# A nanobody against a PAS fold protein, swap by swap

The surface covered by this nanobody lay on a PAS fold protein from Alphaproteobacteria. It ran along a helix near the N-terminus and the loop that follows, with a second helix and a short stretch of strand alongside.

Target sequence: MSLSDLMETLQALPSEAPVVFLTDEGEIGAGYHVTELKLSHVTSIDCGTRIANWSEAALQLLDGANGRHMTVGKLSAILGQSMSRVSGLATVPLKAEFAHGNEGMQLYGIDTPELTGAKVIVRLTQLRAQCKPALEMPANQNLSSCCGVSPQSQCCG

Starting nanobody: EVQLVESGGGLVQPGGSLTLSCAASGFTFSDYVLAWYRQAPGKKRELVAGVSKGGRTVYMDSVKGRFTISRDNAKNSVYLQMNSLRAEDTAVYYCAAKFYNPYDELRMYWGQGTLVTVSS

Structure prediction before any mutation:
Amino acid sequence: MSLSDLMETLQALPSEAPVVFLTDEGEIGAGYHVTELKLSHVTSIDCGTRIANWSEAALQLLDGANGRHMTVGKLSAILGQSMSRVSGLATVPLKAEFAHGNEGMQLYGIDTPELTGAKVIVRLTQLRAQCKPALEMPANQNLSSCCGVSPQSQCCG
Amino acid sequence: EVQLVESGGGLVQPGGSLTLSCAASGFTFSDYVLAWYRQAPGKKRELVAGVSKGGRTVYMDSVKGRFTISRDNAKNSVYLQMNSLRAEDTAVYYCAAKFYNPYDELRMYWGQGTLVTVSS
Repeated sequence: MSLSDLMETLQALPSEAPVVFLTDEGEIGAGYHVTELKLSHVTSIDCGTRIANWSEAALQLLDGANGRHMTVGKLSAILGQSMSRVSGLATVPLKAEFAHGNEGMQLYGIDTPELTGAKVIVRLTQLRAQCKPALEMPANQNLSSCCGVSPQSQCCG
Repeated sequence: EVQLVESGGGLVQPGGSLTLSCAASGFTFSDYVLAWYRQAPGKKRELVAGVSKGGRTVYMDSVKGRFTISRDNAKNSVYLQMNSLRAEDTAVYYCAAKFYNPYDELRMYWGQGTLVTVSS
């Protein structure tokens, strides 16, 4: 999901509705706020020694304690202003950065917003490490190239 | 002049189906978010379904799996297919068009509404 995809969904939702973010550990505290929208240009080498280049975006959230949830309208304004000011931000893959209690920030995938009752729910799914070479191969293929080790080695776990 | 004209409302038995249509004029249809809202007597108006410019859909919980919103940019029309209708779906249904961007977020246009009554 990109930032433009998120915006398209939010724009179809009632502007006055509160936005509630959920992780597996529960709701992000009321009074949360967006601290930063980041565009990153990434160069990587994977366990199969392949080099990759891509761009990605991050929505950084600060946990709240007490207060009101941000409305769809307010969130949309923040995202829209960010997209207008940062070239290339709108179309790259989007992740969330967050930690309950504001300690030990983690990466999350952002699910499509859903209207539940009078609230807009955005689920955050914690991201896991992936073995890119294993994901690109059919089942039962040789995994020796995944980790850049001998042919008998197990690919990325 | 922006106009949104709903049609297809009427009386239907529980479990029945209706298709609502909304014909739009006076604006560039493909630039707008389209939606169906409804208002039952004594209730506040609520979003039923929405469709973005790019075709992404949203639904209220009580209609998911029963209602389908679609748009036809060539015909400047938006539709609501309503299946498995229930008594609680009885309301006036309004077509809405929203022009939304970071610089001009405040344009929202409404049709006059079409009544849907679900009763045995």

Residues are numbered sequentially along each chain, not by an antibody scheme. At the outset, the binder's CDR1 and CDR2 lay over target residues between Asp5 and Leu13, CDR3 reached across to target Ser76 and Gly80, and the framework met target Leu115 and Thr116. All structures and effects on binding were computed, not measured. Each round was built on and compared with the incumbent, the best design so far.

## Round 1: p.Arg56Phe

With p.Arg56Phe in CDR2, predicted binding was about equivalent to that of the start, which stayed the incumbent. The arginine had formed salt bridges with target Asp5 and Glu8, whereas phenylalanine lay against target Thr9 and Thr112. Binder Gly54 gained a backbone hydrogen bond to target Glu8, while framework Leu47 and Lys64 lost contacts, so gains and losses may have cancelled.

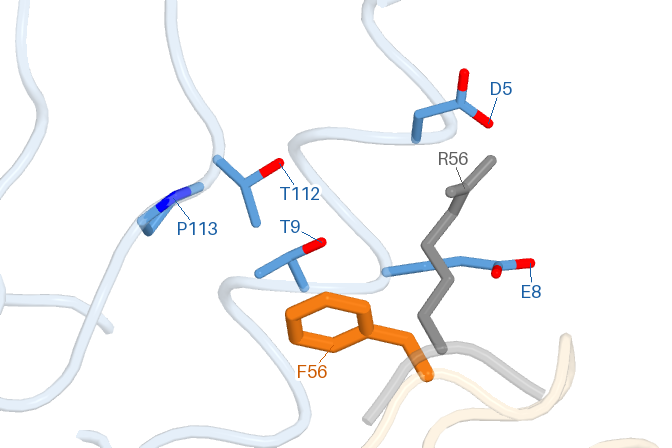
Binder p.Arg56Phe near target Asp5, Glu8, Thr9 and Thr112, with the old side chain gray, the new one orange and target residues blue. These views use one predicted model apiece and draw its polar contacts as dashes; the text follows the consensus of the predictions, so the two can differ.

## Round 2: p.Arg56Tyr

Binding was modelled for p.Arg56Tyr, which neither helped nor hurt appreciably and was not kept. Tyrosine hydrogen-bonded to target Asp5 and rested on Glu8. The positive charge again looked dispensable.

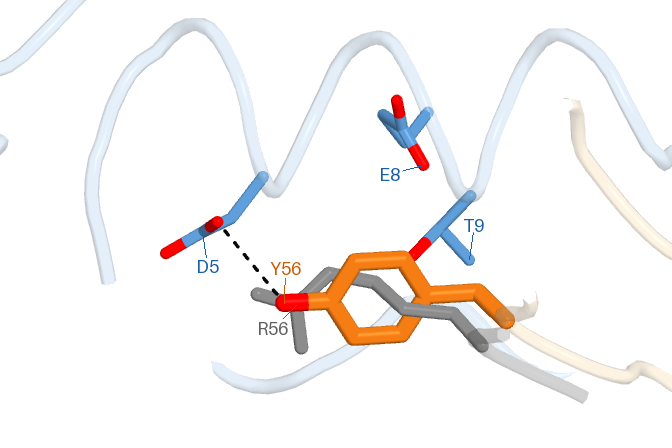
Binder p.Arg56Tyr beside target Asp5, Glu8 and Thr9.

## Round 3: p.Tyr100Arg

The CDR3 swap p.Tyr100Arg roughly retained the incumbent's predicted affinity without displacing it. The ring had packed against target Gln11 and Ser76, while arginine only grazed target Ser15, Gly73 and Ser76. The contacts did not explain why this cost so little.

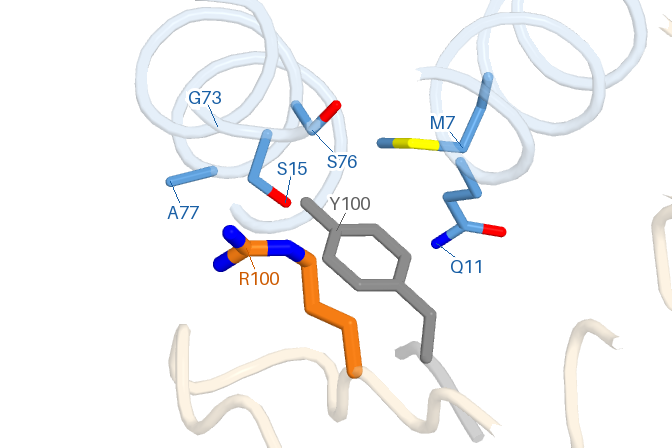
Binder p.Tyr100Arg with target Gln11, Ser15, Gly73 and Ser76.

## Round 4: p.Ser52Tyr

Once p.Ser52Tyr was introduced in CDR2, the nanobody became a far weaker predicted binder. Serine had sat against target Glu8 and hydrogen-bonded to it. The variant could not be placed reliably, plausibly because a ring did not fit so near the helix.

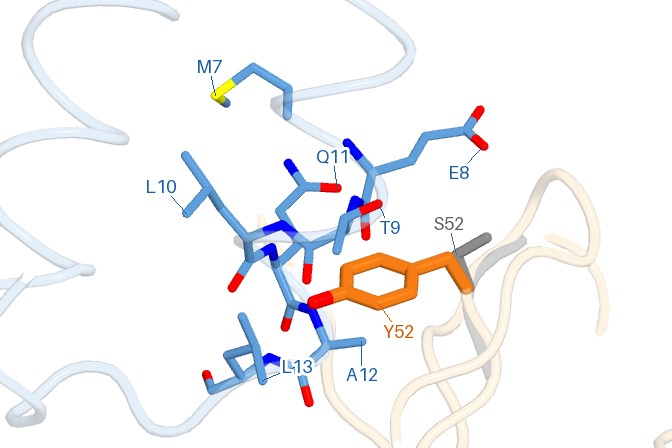
Binder p.Ser52Tyr laid onto the earlier pose, beside target Met7 through Leu13.

## Round 5: p.Val33Gln

For p.Val33Gln in CDR1, the computed verdict was severe impairment. Valine had packed against target Gln11 and Ala12, and glutamine gave no dependable pose. A longer, polar side chain probably suited the alanine's methyl group poorly.

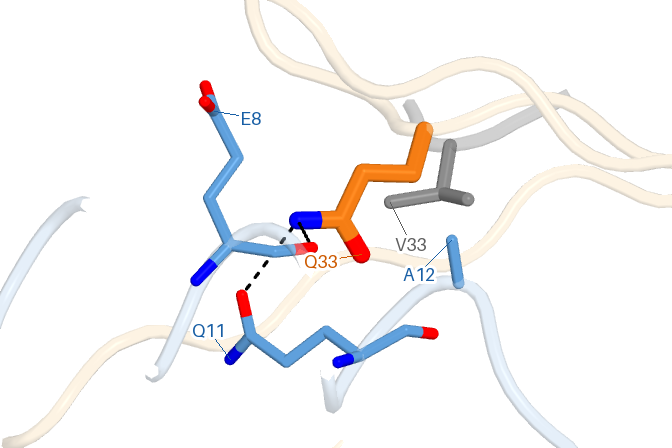
Binder p.Val33Gln near target Glu8, Gln11 and Ala12.

## Round 6: p.Arg56Ile

With p.Arg56Ile, affinity was predicted to increase, and this variant became the incumbent. Isoleucine gave up the salt bridges and settled against target Glu8 and Thr9, while binder Leu47 lost touch with target Leu13. Since neither aromatic had helped, a compact, branched shape may have mattered more than hydrophobicity alone.

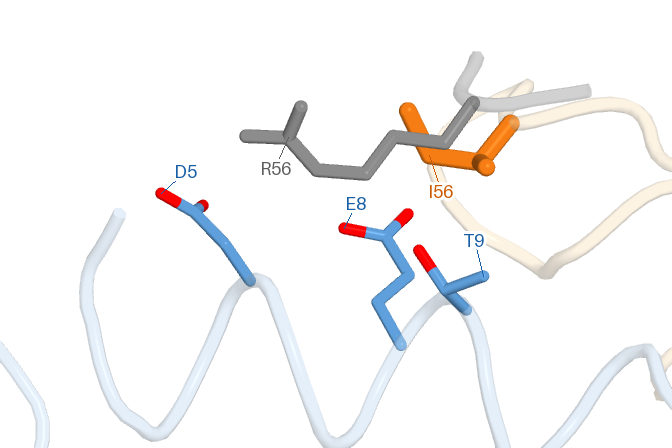
Binder p.Arg56Ile beside target Asp5, Glu8 and Thr9.

## Round 7: p.Tyr59Thr

Against the new incumbent, p.Tyr59Thr in CDR2 came out far worse in predicted binding. Tyrosine had only brushed target Leu115, too slight a contact to explain why the variant lacked a reliable pose. The ring may instead have supported the nanobody's own structure.

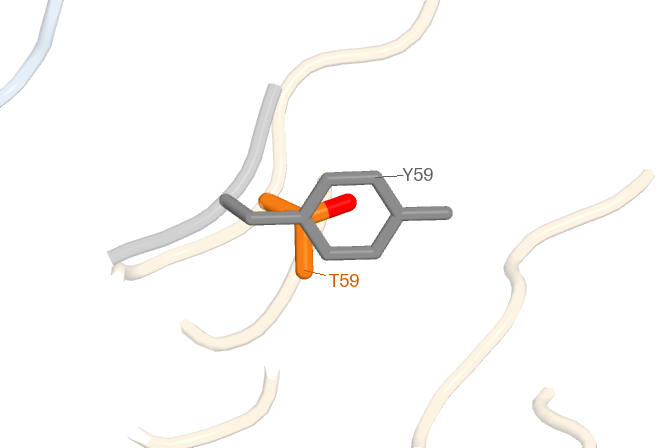
Binder p.Tyr59Thr, with no target residue close enough to draw.

## Round 8: p.Val33Ile and p.Tyr59Trp

Binding was computed for p.Val33Ile with p.Tyr59Trp, which together helped, and both were carried forward. Isoleucine covered target Gln11 and Ala12 as valine had, tryptophan still only skimmed target Leu115, and binder Leu47 regained target Leu13. The added bulk may have improved the fit, but neither swap could be credited alone.

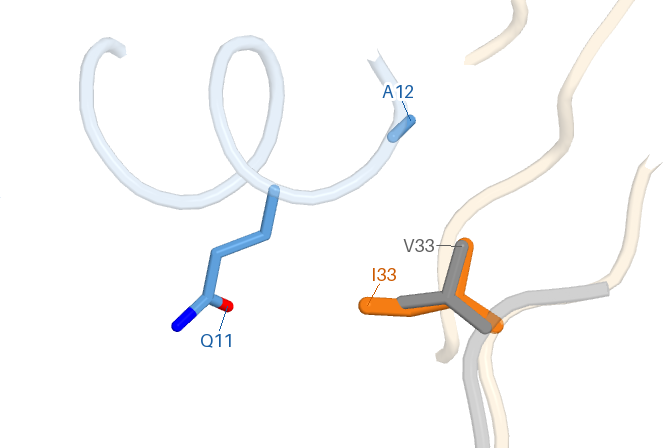
Binder p.Val33Ile against target Gln11 and Ala12.

## Round 9: p.Ser52Trp and p.Lys98Trp

Pairing p.Ser52Trp with the CDR3 swap p.Lys98Trp left predicted affinity greatly diminished. Serine had hydrogen-bonded to target Glu8, and lysine to the backbone of target Gln11 and Leu13, where the helix gives way to loop. An amino group suits such carbonyls well. No trustworthy pose emerged, and either bulky ring could have been responsible.

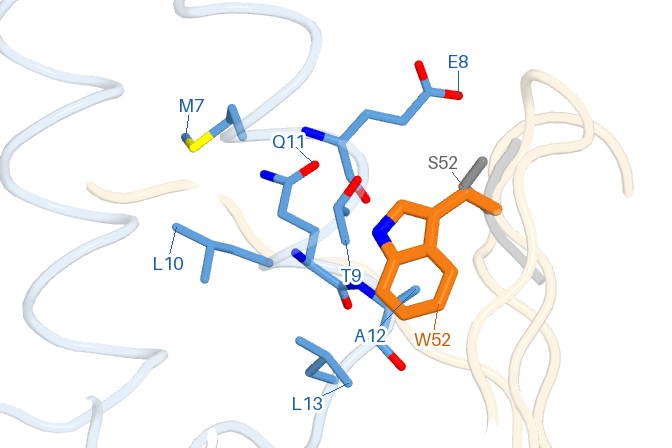
Binder p.Ser52Trp superimposed on the earlier pose, near target Met7 through Leu13.

## Round 10: p.Ile33Leu and p.Tyr100Asn

Once p.Ile33Leu and p.Tyr100Asn went in, the nanobody was modelled as a much weaker binder. Both original residues had packed against target Gln11, and the variant's placement was uncertain. Shifting the branch point, removing the ring, or both may have loosened that packing.

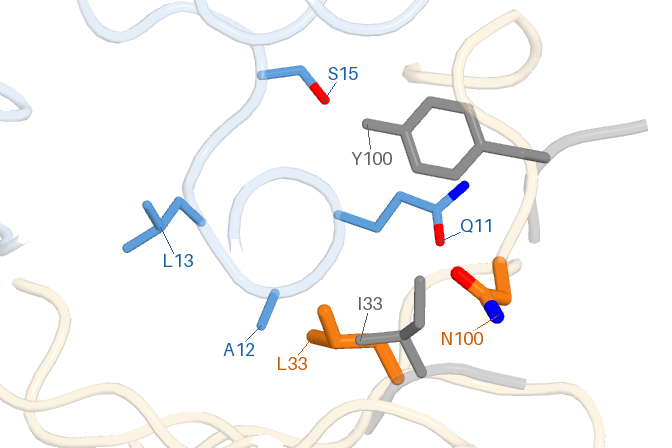
Binder p.Ile33Leu and p.Tyr100Asn with target Gln11, Ala12, Leu13 and Ser15.

## Round 11: p.Lys98Met and p.Tyr100Asn

The predicted verdict on p.Lys98Met with p.Tyr100Asn was heavy impairment, with no credible pose. Methionine approaches lysine in length, but its side chain cannot donate hydrogen bonds to the target backbone. Still, the asparagine shared with the previous round could also account for the loss.

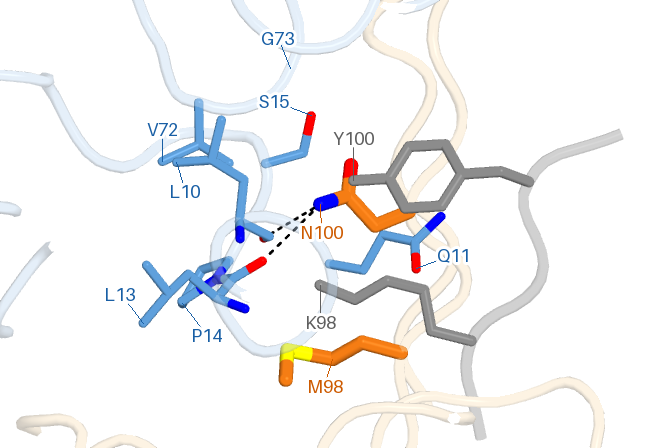
Binder p.Lys98Met and p.Tyr100Asn near target Gln11, Leu13, Pro14 and Gly73.

## Round 12: p.Ser52Met and p.Lys98Phe

With p.Ser52Met and p.Lys98Phe, affinity was expected to fall steeply. Neither replacement could reproduce the hydrogen bonds to target Glu8, Gln11 and Leu13, and the complex was poorly defined. Lost polarity could not be separated from added bulk, nor one position from the other.

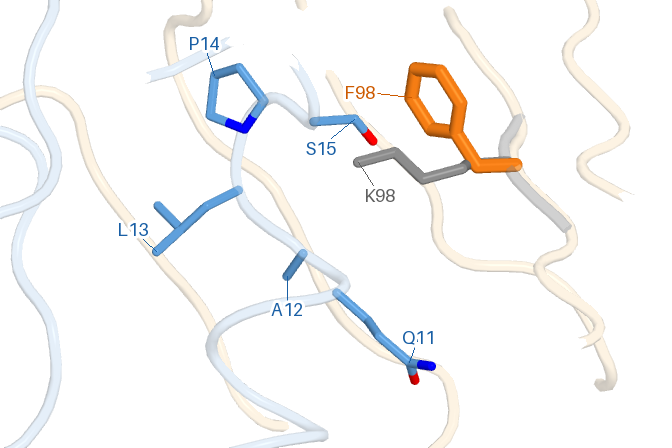
Binder p.Lys98Phe laid onto the earlier pose, beside target Gln11 through Ser15.

## Round 13: p.Ile56Ser and p.Trp59Tyr

Relative to the incumbent, p.Ile56Ser with the reversion p.Trp59Tyr was predicted to bind far worse. Serine traded packing against target Glu8 and Thr9 for a hydrogen bond to Glu8, while tyrosine stayed marginal to target Leu115. CDR3 even gained contacts with target Gly73, Ser76 and Gly80. Lost isoleucine packing was a plausible cause, though the reversion may have contributed.

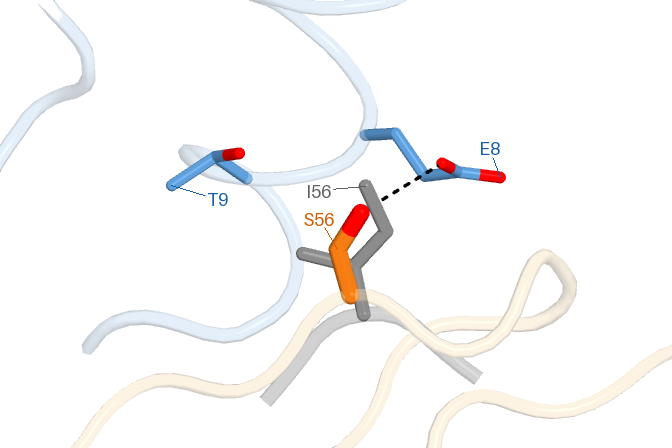
Binder p.Ile56Ser next to target Glu8 and Thr9.

## Round 14: p.Ile33Val and p.Val58Asp

Binding was modelled for p.Ile33Val with the CDR2 swap p.Val58Asp, which together hurt it badly. Binder Val58 had rested on target Ala12 and Leu13, and the variant found no convincing pose. Earlier incumbents had tolerated Val33, so suspicion fell on a carboxylate facing that nonpolar patch, although it was not tested alone.

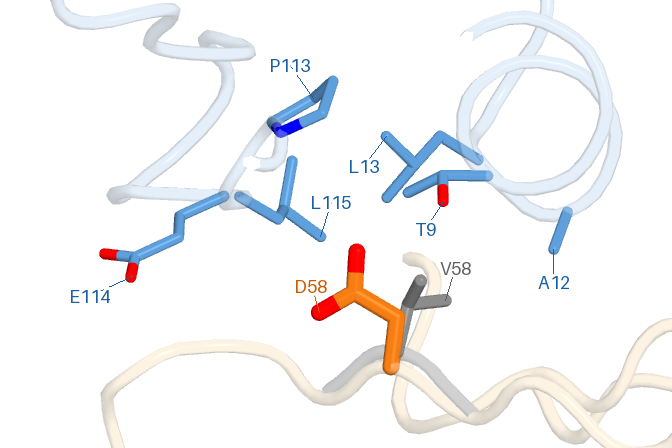
Binder p.Val58Asp overlaid on the earlier pose, near target Ala12, Leu13, Glu114 and Leu115.

## Round 15: p.Val58Tyr

After p.Val58Tyr, computed affinity was sharply diminished. No reliable arrangement replaced valine's fit against target Ala12 and Leu13. Taken with the aspartate variant, this suggested a site for something both small and nonpolar.

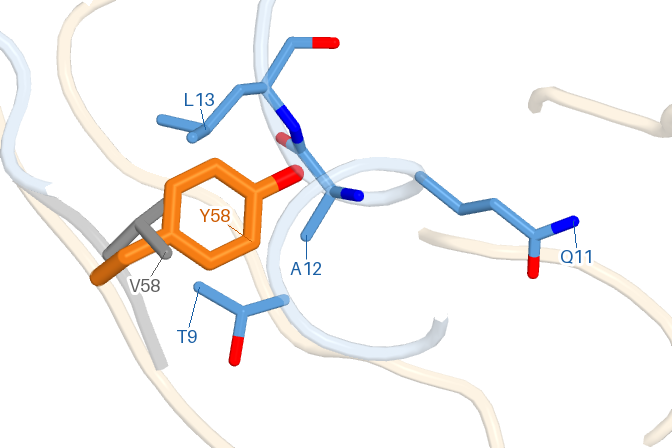
Binder p.Val58Tyr laid onto the earlier pose, with target Thr9, Gln11, Ala12 and Leu13.

## Round 16: p.Tyr100Phe

Introducing p.Tyr100Phe made the nanobody a far weaker binder in the prediction. Tyrosine had leaned on target Gln11, and phenylalanine touched target Met7 and Met83 as well, so the contacts did not explain the drop. A polar tip may have mattered, since arginine had been tolerated, albeit in the starting design.

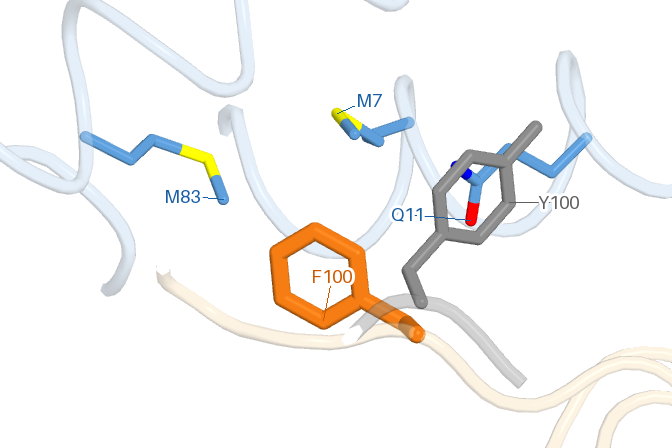
Binder p.Tyr100Phe near target Met7, Gln11 and Met83, with the old binder laid onto the new pose.

## Round 17: p.Asp104Phe

For p.Asp104Phe in CDR3, the computed verdict was improvement, and it became the incumbent. Aspartate had packed only against target Ala77, whereas phenylalanine spread across target Met7, Ala77, Gly80 and Gln81, bridging the two helices. Alanine and glycine leave room on a helix face, which probably suited a flat ring better than a charge.

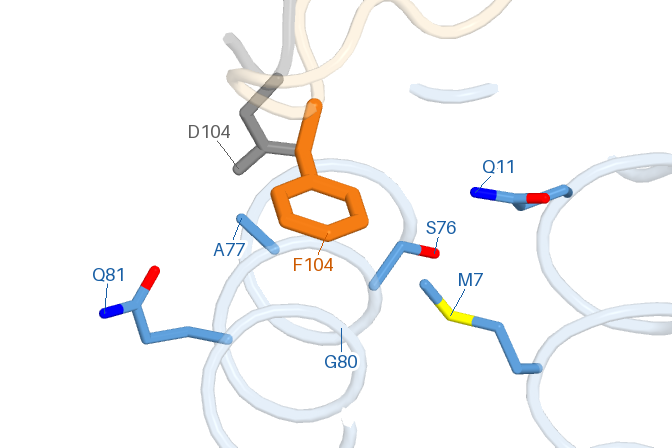
Binder p.Asp104Phe among target Met7, Ala77, Gly80 and Gln81.

## Round 18: p.Ser52Lys

With p.Ser52Lys, affinity was predicted to decrease greatly, and the incumbent stood. Lysine might seem a natural partner for target Glu8, yet it gave no dependable pose where serine had hydrogen-bonded. Every larger residue tried here, alone or paired, had fared badly, suggesting that space outweighed charge.

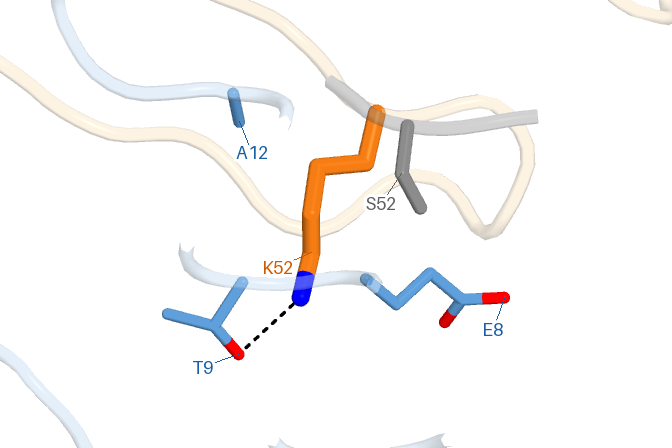
Binder p.Ser52Lys beside target Glu8, Thr9 and Ala12.

## The best design and what the target wants

The best design came from round 17. It carried p.Val33Ile, p.Arg56Ile, p.Tyr59Trp and p.Asp104Phe, had a confidently modelled interface, and ranked far above the start in predicted binding.

Final nanobody: EVQLVESGGGLVQPGGSLTLSCAASGFTFSDYILAWYRQAPGKKRELVAGVSKGGITVWMDSVKGRFTISRDNAKNSVYLQMNSLRAEDTAVYYCAAKFYNPYFELRMYWGQGTLVTVSS

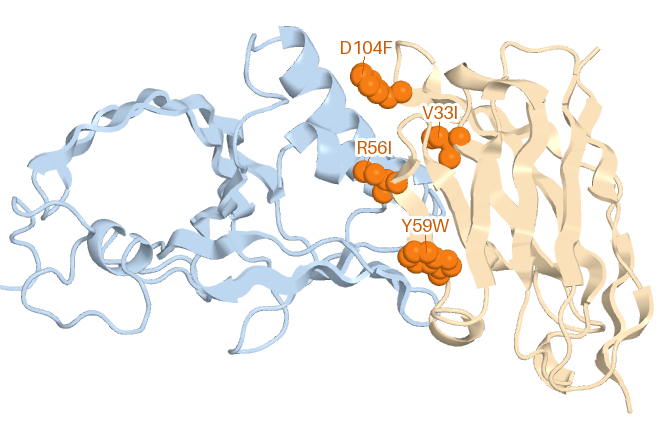
The whole final complex, with the target pale blue, the binder pale orange and side chains that differ from the start as orange spheres.

The predictions favored compact, branched side chains along the target's first helix and loop: binder Ile33 on target Gln11 and Ala12, binder Ile56 on target Glu8 and Thr9, and binder Val58 on target Ala12 and Leu13. Framework Leu47 extended this packing to the strand, while the ring of binder Phe104 spanned both helices.

They also favored keeping the binder's polar contacts: a small Ser52 and the Gly54 backbone bonded to target Glu8, and Lys98 bonded to the target backbone, although that lysine was only ever changed in pairs. Binder position 59 did best with a large aromatic, and position 100 with a long, polar-tipped residue.

The changes to avoid in the binder were bulk at 52, a ring or probably a charge at 58, glutamine at 33, threonine at 59 and phenylalanine at 100. Neither extra contacts nor a complementary charge guaranteed better predicted binding.